How does a small protein grip a surface made largely of loops, where exposed backbone needs hydrogen-bond partners, oily side chains need cover, and an acidic helix lies alongside? This site on a fungal mannose-1-phosphate guanylyltransferase poses that problem to an 86-residue minibinder.

Target sequence: MSEEDDDAQLEEFPWVEPPVRMDYGYNVKLGRNVYVNSNSTWIDTCEISVGARTLIGPNCSFYSGIHPLDPNIRNGTRGPESGKPITIGEDCWIAGNCIILQGVTIGKGSTVGAGSVVTKDVPPYHCVVGNPARILRKIEVSDAGGDGGDGATVLAGEDTPAS

Starting binder: GKVYNYSKSDLTEEERSKYDVLVIYVSNRTGKFNNDPKISQLFMAIIILLREKPIDSPEVQEAIEQLAERVGMSVELLKRIVRRVQ

Folding the sequences together gives this model.
Amino acid sequence: MSEEDDDAQLEEFPWVEPPVRMDYGYNVKLGRNVYVNSNSTWIDTCEISVGARTLIGPNCSFYSGIHPLDPNIRNGTRGPESGKPITIGEDCWIAGNCIILQGVTIGKGSTVGAGSVVTKDVPPYHCVVGNPARILRKIEVSDAGGDGGDGATVLAGEDTPAS
Amino acid sequence: GKVYNYSKSDLTEEERSKYDVLVIYVSNRTGKFNNDPKISQLFMAIIILLREKPIDSPEVQEAIEQLAERVGMSVELLKRIVRRVQ
């Protein structure tokens, strides 16, 4: 493979801003054009995948491992450990200081607000926030060929929390 | 080829971060690979050798060549990834 082919492959290569800590590293799969800001932690007991063009803010943690809640079974370092994969879709924005728990799928185009703890799946094109994270609103997607507004539209009545 | 015997405790915190980034970048290009302890040793060797030797030195090149062969990656691509992590 030529040096020019290698350069082309690296243009879309994910970027991981140090510092970073991973248990294994080889269970973390980052898509093309992914950016991971500094100070991330990846407990990759099971696969953690991040789709293309997803942006991850600083100080985010991804915990795919789990221990039993019963302390007699958990038994410190001598007890069992398992996990569930984490899947983050394409075109997501995980803002700073977020924690994503085992088994969570974050759908394409979704946003996780800063400081959130995501314990359940996030549907595509939704904004979630909080600890535990809850749906804040649906994200309206602009047309690719339009004049390019800011991409935000409030959908009356559909995404408004109960009053 | 040369045999290495390092521990992760031999790495500084900054080097440990570079080790983790290097593992993720290589694993992304070659798919999931086995828990081969020689692969871990080669990652550590590259980082530790770069303390005193340039990437084009015979010592660093030997470690890069061994790692490339073992993970099934071209030497040229692996060298560029290593530069990116530096």

Every structure and outcome here is computed, and no binding has been measured. Each mutant is built on and compared with the reference, the best design so far. Residues belong to the binder unless marked as the target's.

## Positions 20 and 35

Could aspartate 20 to methionine, with asparagine 35 to leucine, boost binding?

Result: No, predicted binding stays about level, and the start remains the reference. In helix 1, Met20 still rests against target Met22 but gives up the hydrogen bond to its backbone. In a loop, Leu35 likewise keeps contact with target Tyr26 and loses a hydrogen bond. Neither bond seems essential, though the mutations could offset each other.

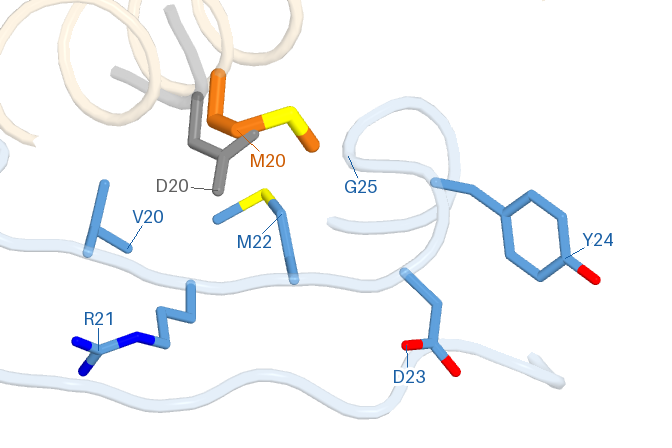
Aspartate 20 to methionine near target Met22, with the old side chain gray, the new one orange and target residues blue. These views use one predicted model apiece and draw its polar contacts as dashes; the description keeps to bonds found in a majority of the models.

## Position 33

Does phenylalanine 33 to serine make a weaker or stronger partner?

Result: Stronger, by prediction, and this becomes the reference. The smaller loop residue still touches target Tyr26. Neighboring Asn34 gains a hydrogen bond to the backbone of target Tyr24, while Ser27 loses some contact. Removing the ring may let the loop settle more comfortably.

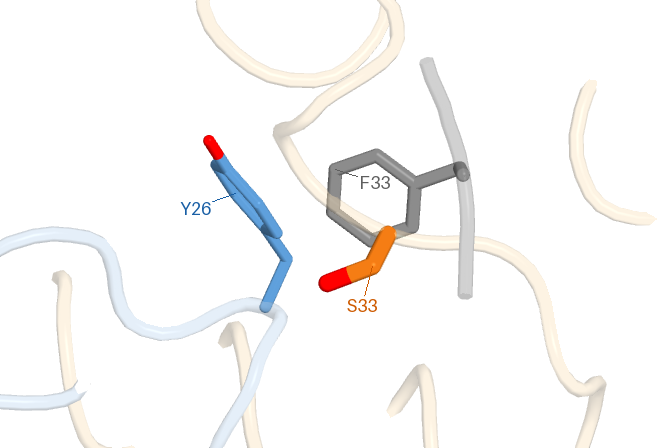
Phenylalanine 33 to serine beside target Tyr26.

## Position 17

How does binding shift, if at all, with serine 17 to glutamate?

Result: Predicted binding shifts sharply downward. Ser17, in helix 1, sits against target Pro19 and hydrogen-bonds to the backbone of target Val20. A long, charged side chain may not suit so close an approach, but the mutant cannot be placed reliably, so its contacts are unknown.

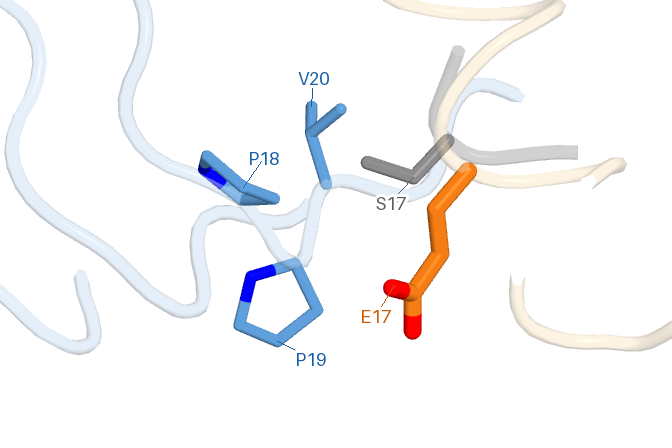
Serine 17 to glutamate with target Pro18, Pro19 and Val20.

## Position 20

Does aspartate 20 to lysine leave affinity intact?

Result: No, predicted affinity drops. Lys20 keeps aspartate's contacts with target Met22 and adds hydrogen bonds to the backbone of target Asp23 and Tyr24. However, Arg16, one helical turn away, loses its contacts with target Arg21 and Met22. The new positive charge may push it aside.

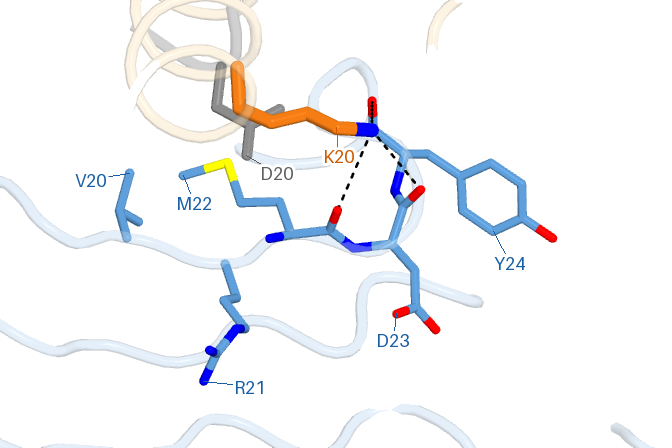
Aspartate 20 to lysine with target Val20 through Tyr24.

## Position 17 again

Could serine 17 to aspartate strengthen binding?

Result: No, it is expected to reduce binding. Asp17 preserves serine's contacts with target Pro19 and Val20 and even adds a salt bridge to target Arg21. Since both acidic replacements fare worse, stripping water from a carboxylate here may cost more than a salt bridge repays.

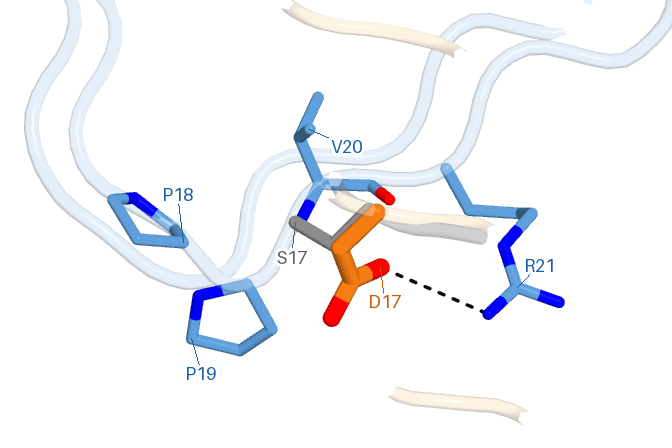
Serine 17 to aspartate with target Pro18 through Arg21.

## Position 21

Is the valine 21 to isoleucine mutant a weaker or stronger partner?

Result: Stronger, as modelled, and Ile21 joins the reference. From helix 1, valine touches target Val16, whereas isoleucine also reaches target Pro18 and Val20. Its extra carbon probably fills this nonpolar patch more completely.

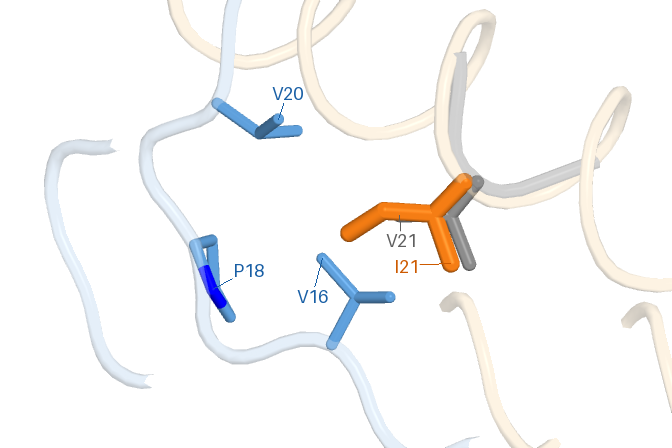
Valine 21 to isoleucine with target Val16, Pro18 and Val20.

## Position 77

What happens to binding with leucine 77 to glutamate?

Result: Computed binding falls steeply. Leu77, in helix 4, only grazes target Asp6, Gln9 and Leu10, and Glu77 holds no lasting contact. A negative charge is plausibly a poor substitute for a nonpolar side chain beside this acidic target helix.

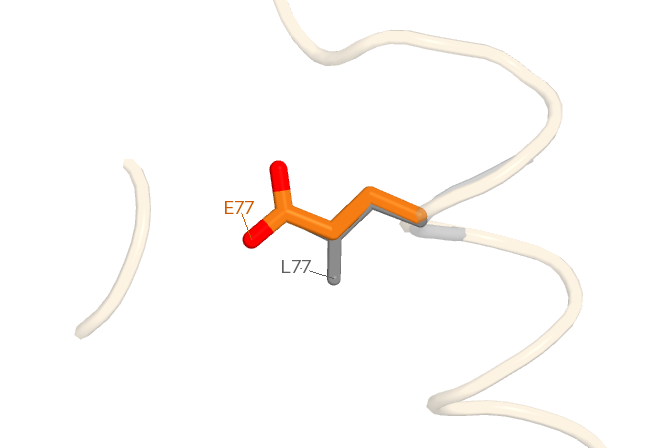
Leucine 77 to glutamate, with the old binder laid onto the new pose and no target residue close enough to draw.

## Position 28

Is affinity preserved with asparagine 28 to tryptophan?

Result: No, predicted affinity drops a long way. Asn28, late in helix 1, touches target Pro14 and hydrogen-bonds to the backbone of target Leu30. Tryptophan keeps both interactions and also reaches target Glu12, Phe13 and Arg32, while Asn34 loses its bond to target Tyr24. Accommodating the bulky ring may disturb the wider fit.

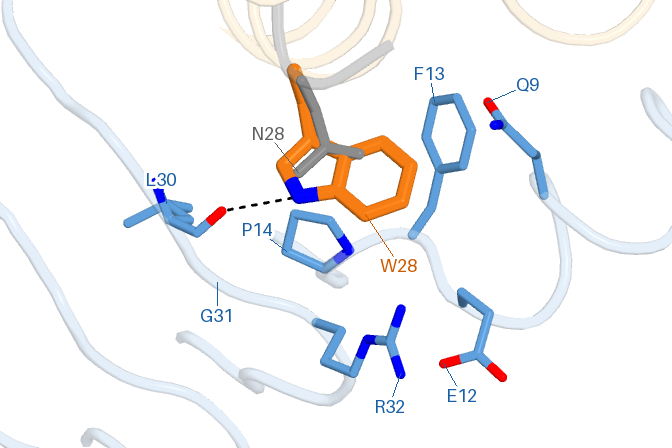
Asparagine 28 to tryptophan with target residues including Glu12, Phe13, Pro14, Leu30 and Arg32.

## Position 77 again

Could leucine 77 to alanine improve binding?

Result: No, it greatly reduces predicted binding. Ala77 touches target Asp6 but no longer reaches target Gln9 or Leu10. Ile81 also loses its packing against target Phe13, and Arg84 against target Leu10. Charge cannot explain both replacements, so leucine's nonpolar bulk may help position helix 4.

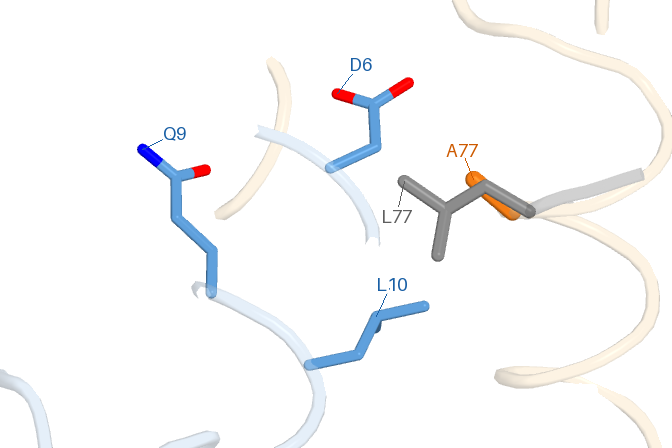
Leucine 77 to alanine with target Asp6, Gln9 and Leu10.

## Position 84

Does arginine 84 to tyrosine give a weaker or stronger partner?

Result: Weaker, the prediction suggests. Arg84, in helix 4, lies against target Leu10 and Trp15 and hydrogen-bonds to that leucine's backbone. Tyrosine retains only the tryptophan contact, probably because a rigid ring cannot match arginine's flexible reach.

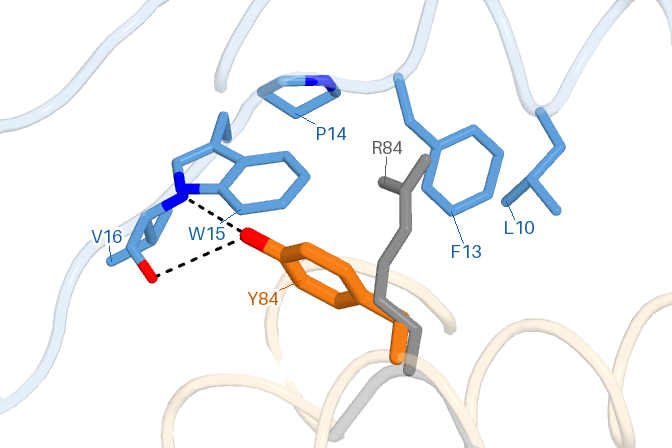
Arginine 84 to tyrosine with target Leu10 and Phe13 through Val16.

## Positions 16 and 28

How does binding respond to arginine 16 to methionine plus asparagine 28 to valine?

Result: Modelled binding shifts downward. In helix 1, Arg16 lies against target Arg21 despite their like charges and bonds to the backbone of target Met22; methionine makes no consistent contact. Val28 touches target Phe13, Pro14 and Leu30 but lacks asparagine's bond to the target backbone. Either mutation, or both, could be responsible.

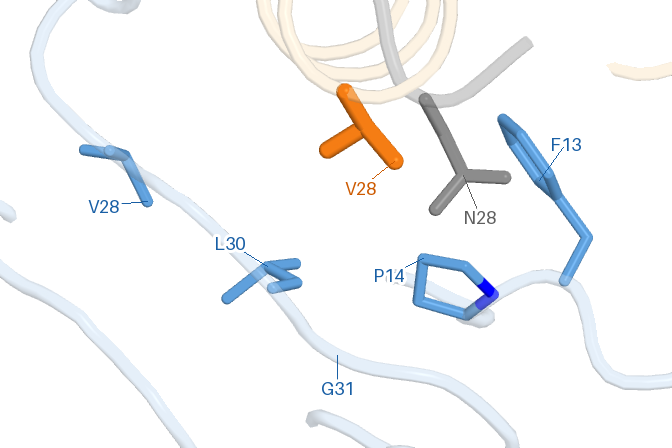
Asparagine 28 to valine with target residues including Phe13, Pro14 and Leu30.

## Position 28 again

Does asparagine 28 to threonine leave affinity unchanged?

Result: No, predicted affinity actually increases, and Thr28 is carried forward. It keeps the contact with target Pro14 but loses the hydrogen bond to target Leu30, so the contacts do not explain the gain.

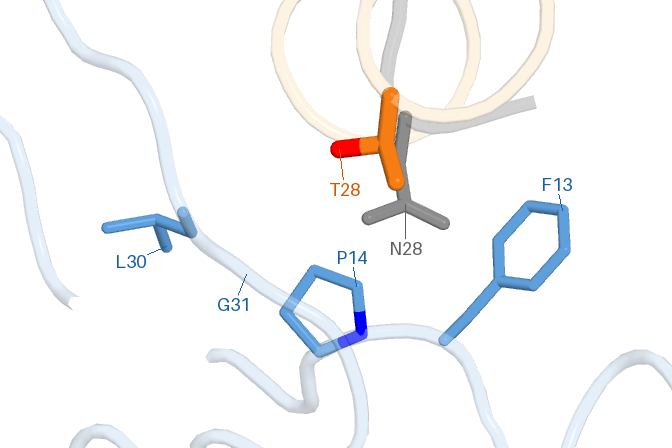
Asparagine 28 to threonine with target Phe13, Pro14, Leu30 and Gly31.

## Positions 20 and 43

Could aspartate 20 to glutamine, with phenylalanine 43 to methionine, tighten binding?

Result: No, computed binding stays about level, and the reference stands. Gln20 reproduces aspartate's packing and backbone hydrogen bond at target Met22. Position 43, in helix 2, has no stable target contact before or after. A negative charge at position 20 appears dispensable.

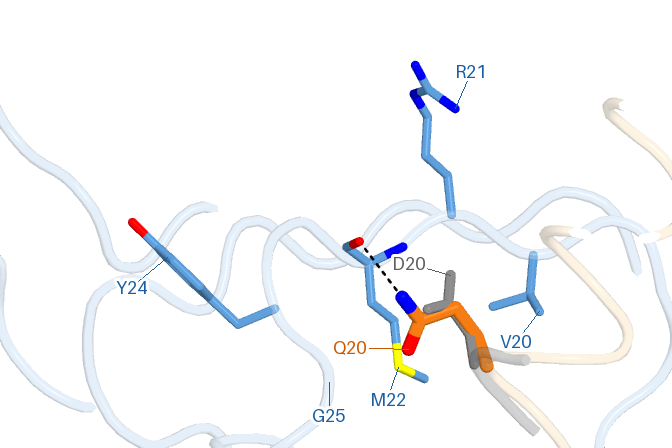
Aspartate 20 to glutamine with target residues including Arg21, Met22 and Tyr24.

## Position 40

Is the serine 40 to leucine mutant a weaker or stronger partner?

Result: Weaker, as computed. Ser40, in helix 2, makes no persistent target contact, whereas leucine reaches target Tyr26. Meanwhile Asn34 loses its hydrogen bonds to the backbone of target Tyr24 and Tyr26, suggesting that the added bulk crowds the binder's loop.

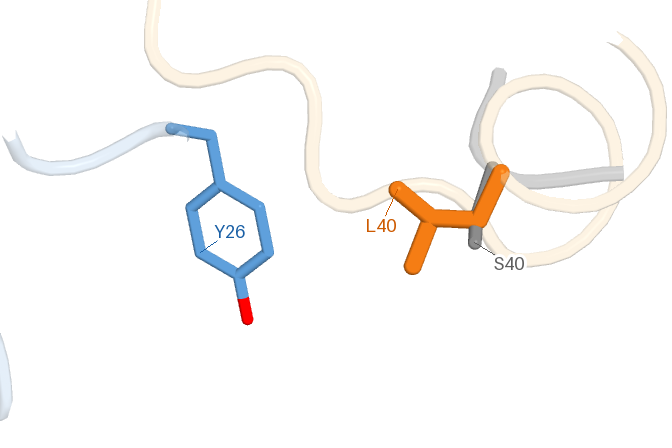
Serine 40 to leucine beside target Tyr26.

## Positions 24 and 29

How does binding shift, if at all, with isoleucine 24 to alanine and arginine 29 to alanine?

Result: Predicted binding shifts upward, and both helix 1 mutations enter the reference. Ala24 still touches target Met22 and Val28 but no longer Leu30. Ala29 stays against target Phe13 and bonds to target Gln9 through its own backbone, where arginine uses its side chain. Val23 and Tyr25 gain packing, although Asn34 loses its bonds to the target backbone. Smaller side chains may let the helix sit closer, but neither mutation can be credited alone.

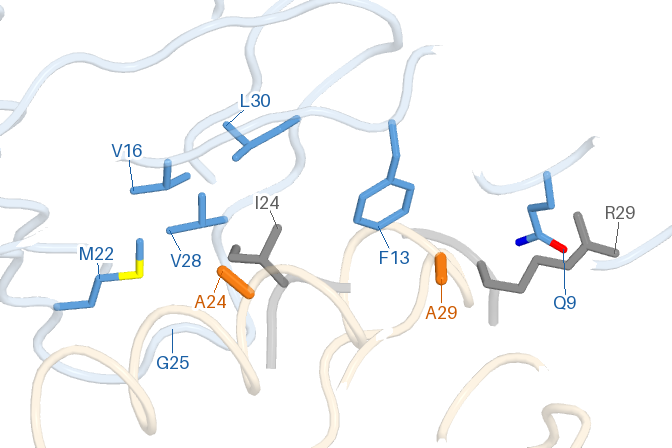
Isoleucine 24 and arginine 29 to alanine, with target residues including Gln9, Phe13, Met22, Val28 and Leu30.

## What does this target want?

The best design carries Ile21, Ala24, Thr28, Ala29 and Ser33. It ranks far above the start, and its interface is predicted with confidence.

Final binder: GKVYNYSKSDLTEEERSKYDILVAYVSTATGKSNNDPKISQLFMAIIILLREKPIDSPEVQEAIEQLAERVGMSVELLKRIVRRVQ

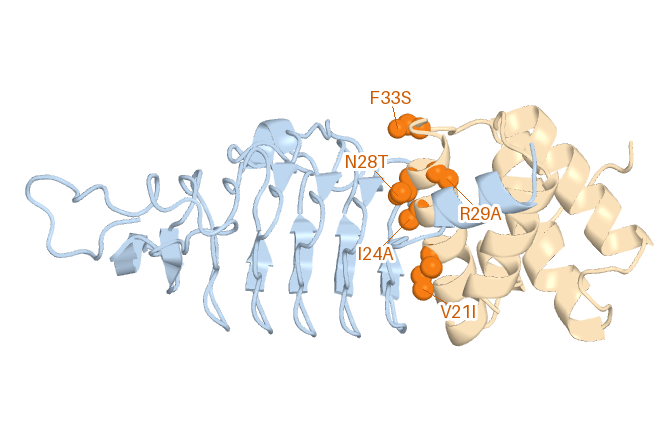
The final complex, with the target pale blue, the binder pale orange and side chains that differ from the start as orange spheres.

The predictions favor an interface carried by helix 1, with Arg16, Ser17, Asp20, Tyr25 and Ser27 hydrogen-bonding to the target's backbone. They prefer small, neutral serine at 17, nonpolar isoleucine at 21 against target Val16, Pro18 and Val20, compact threonine at 28, and alanines at 24 and 29 as a pair. Around that helix, they favor a small residue at 33 beside target Tyr26, leucine at 77 by the target's acidic helix, and arginine at 84 against target Trp15.

They disfavor acidic residues at 17 and 77, alanine at 77, lysine at 20, tyrosine at 84, and added bulk at 28 or 40. Several of those mutants gain contacts and still lose predicted affinity, so judge each side chain also by what it does to its neighbors.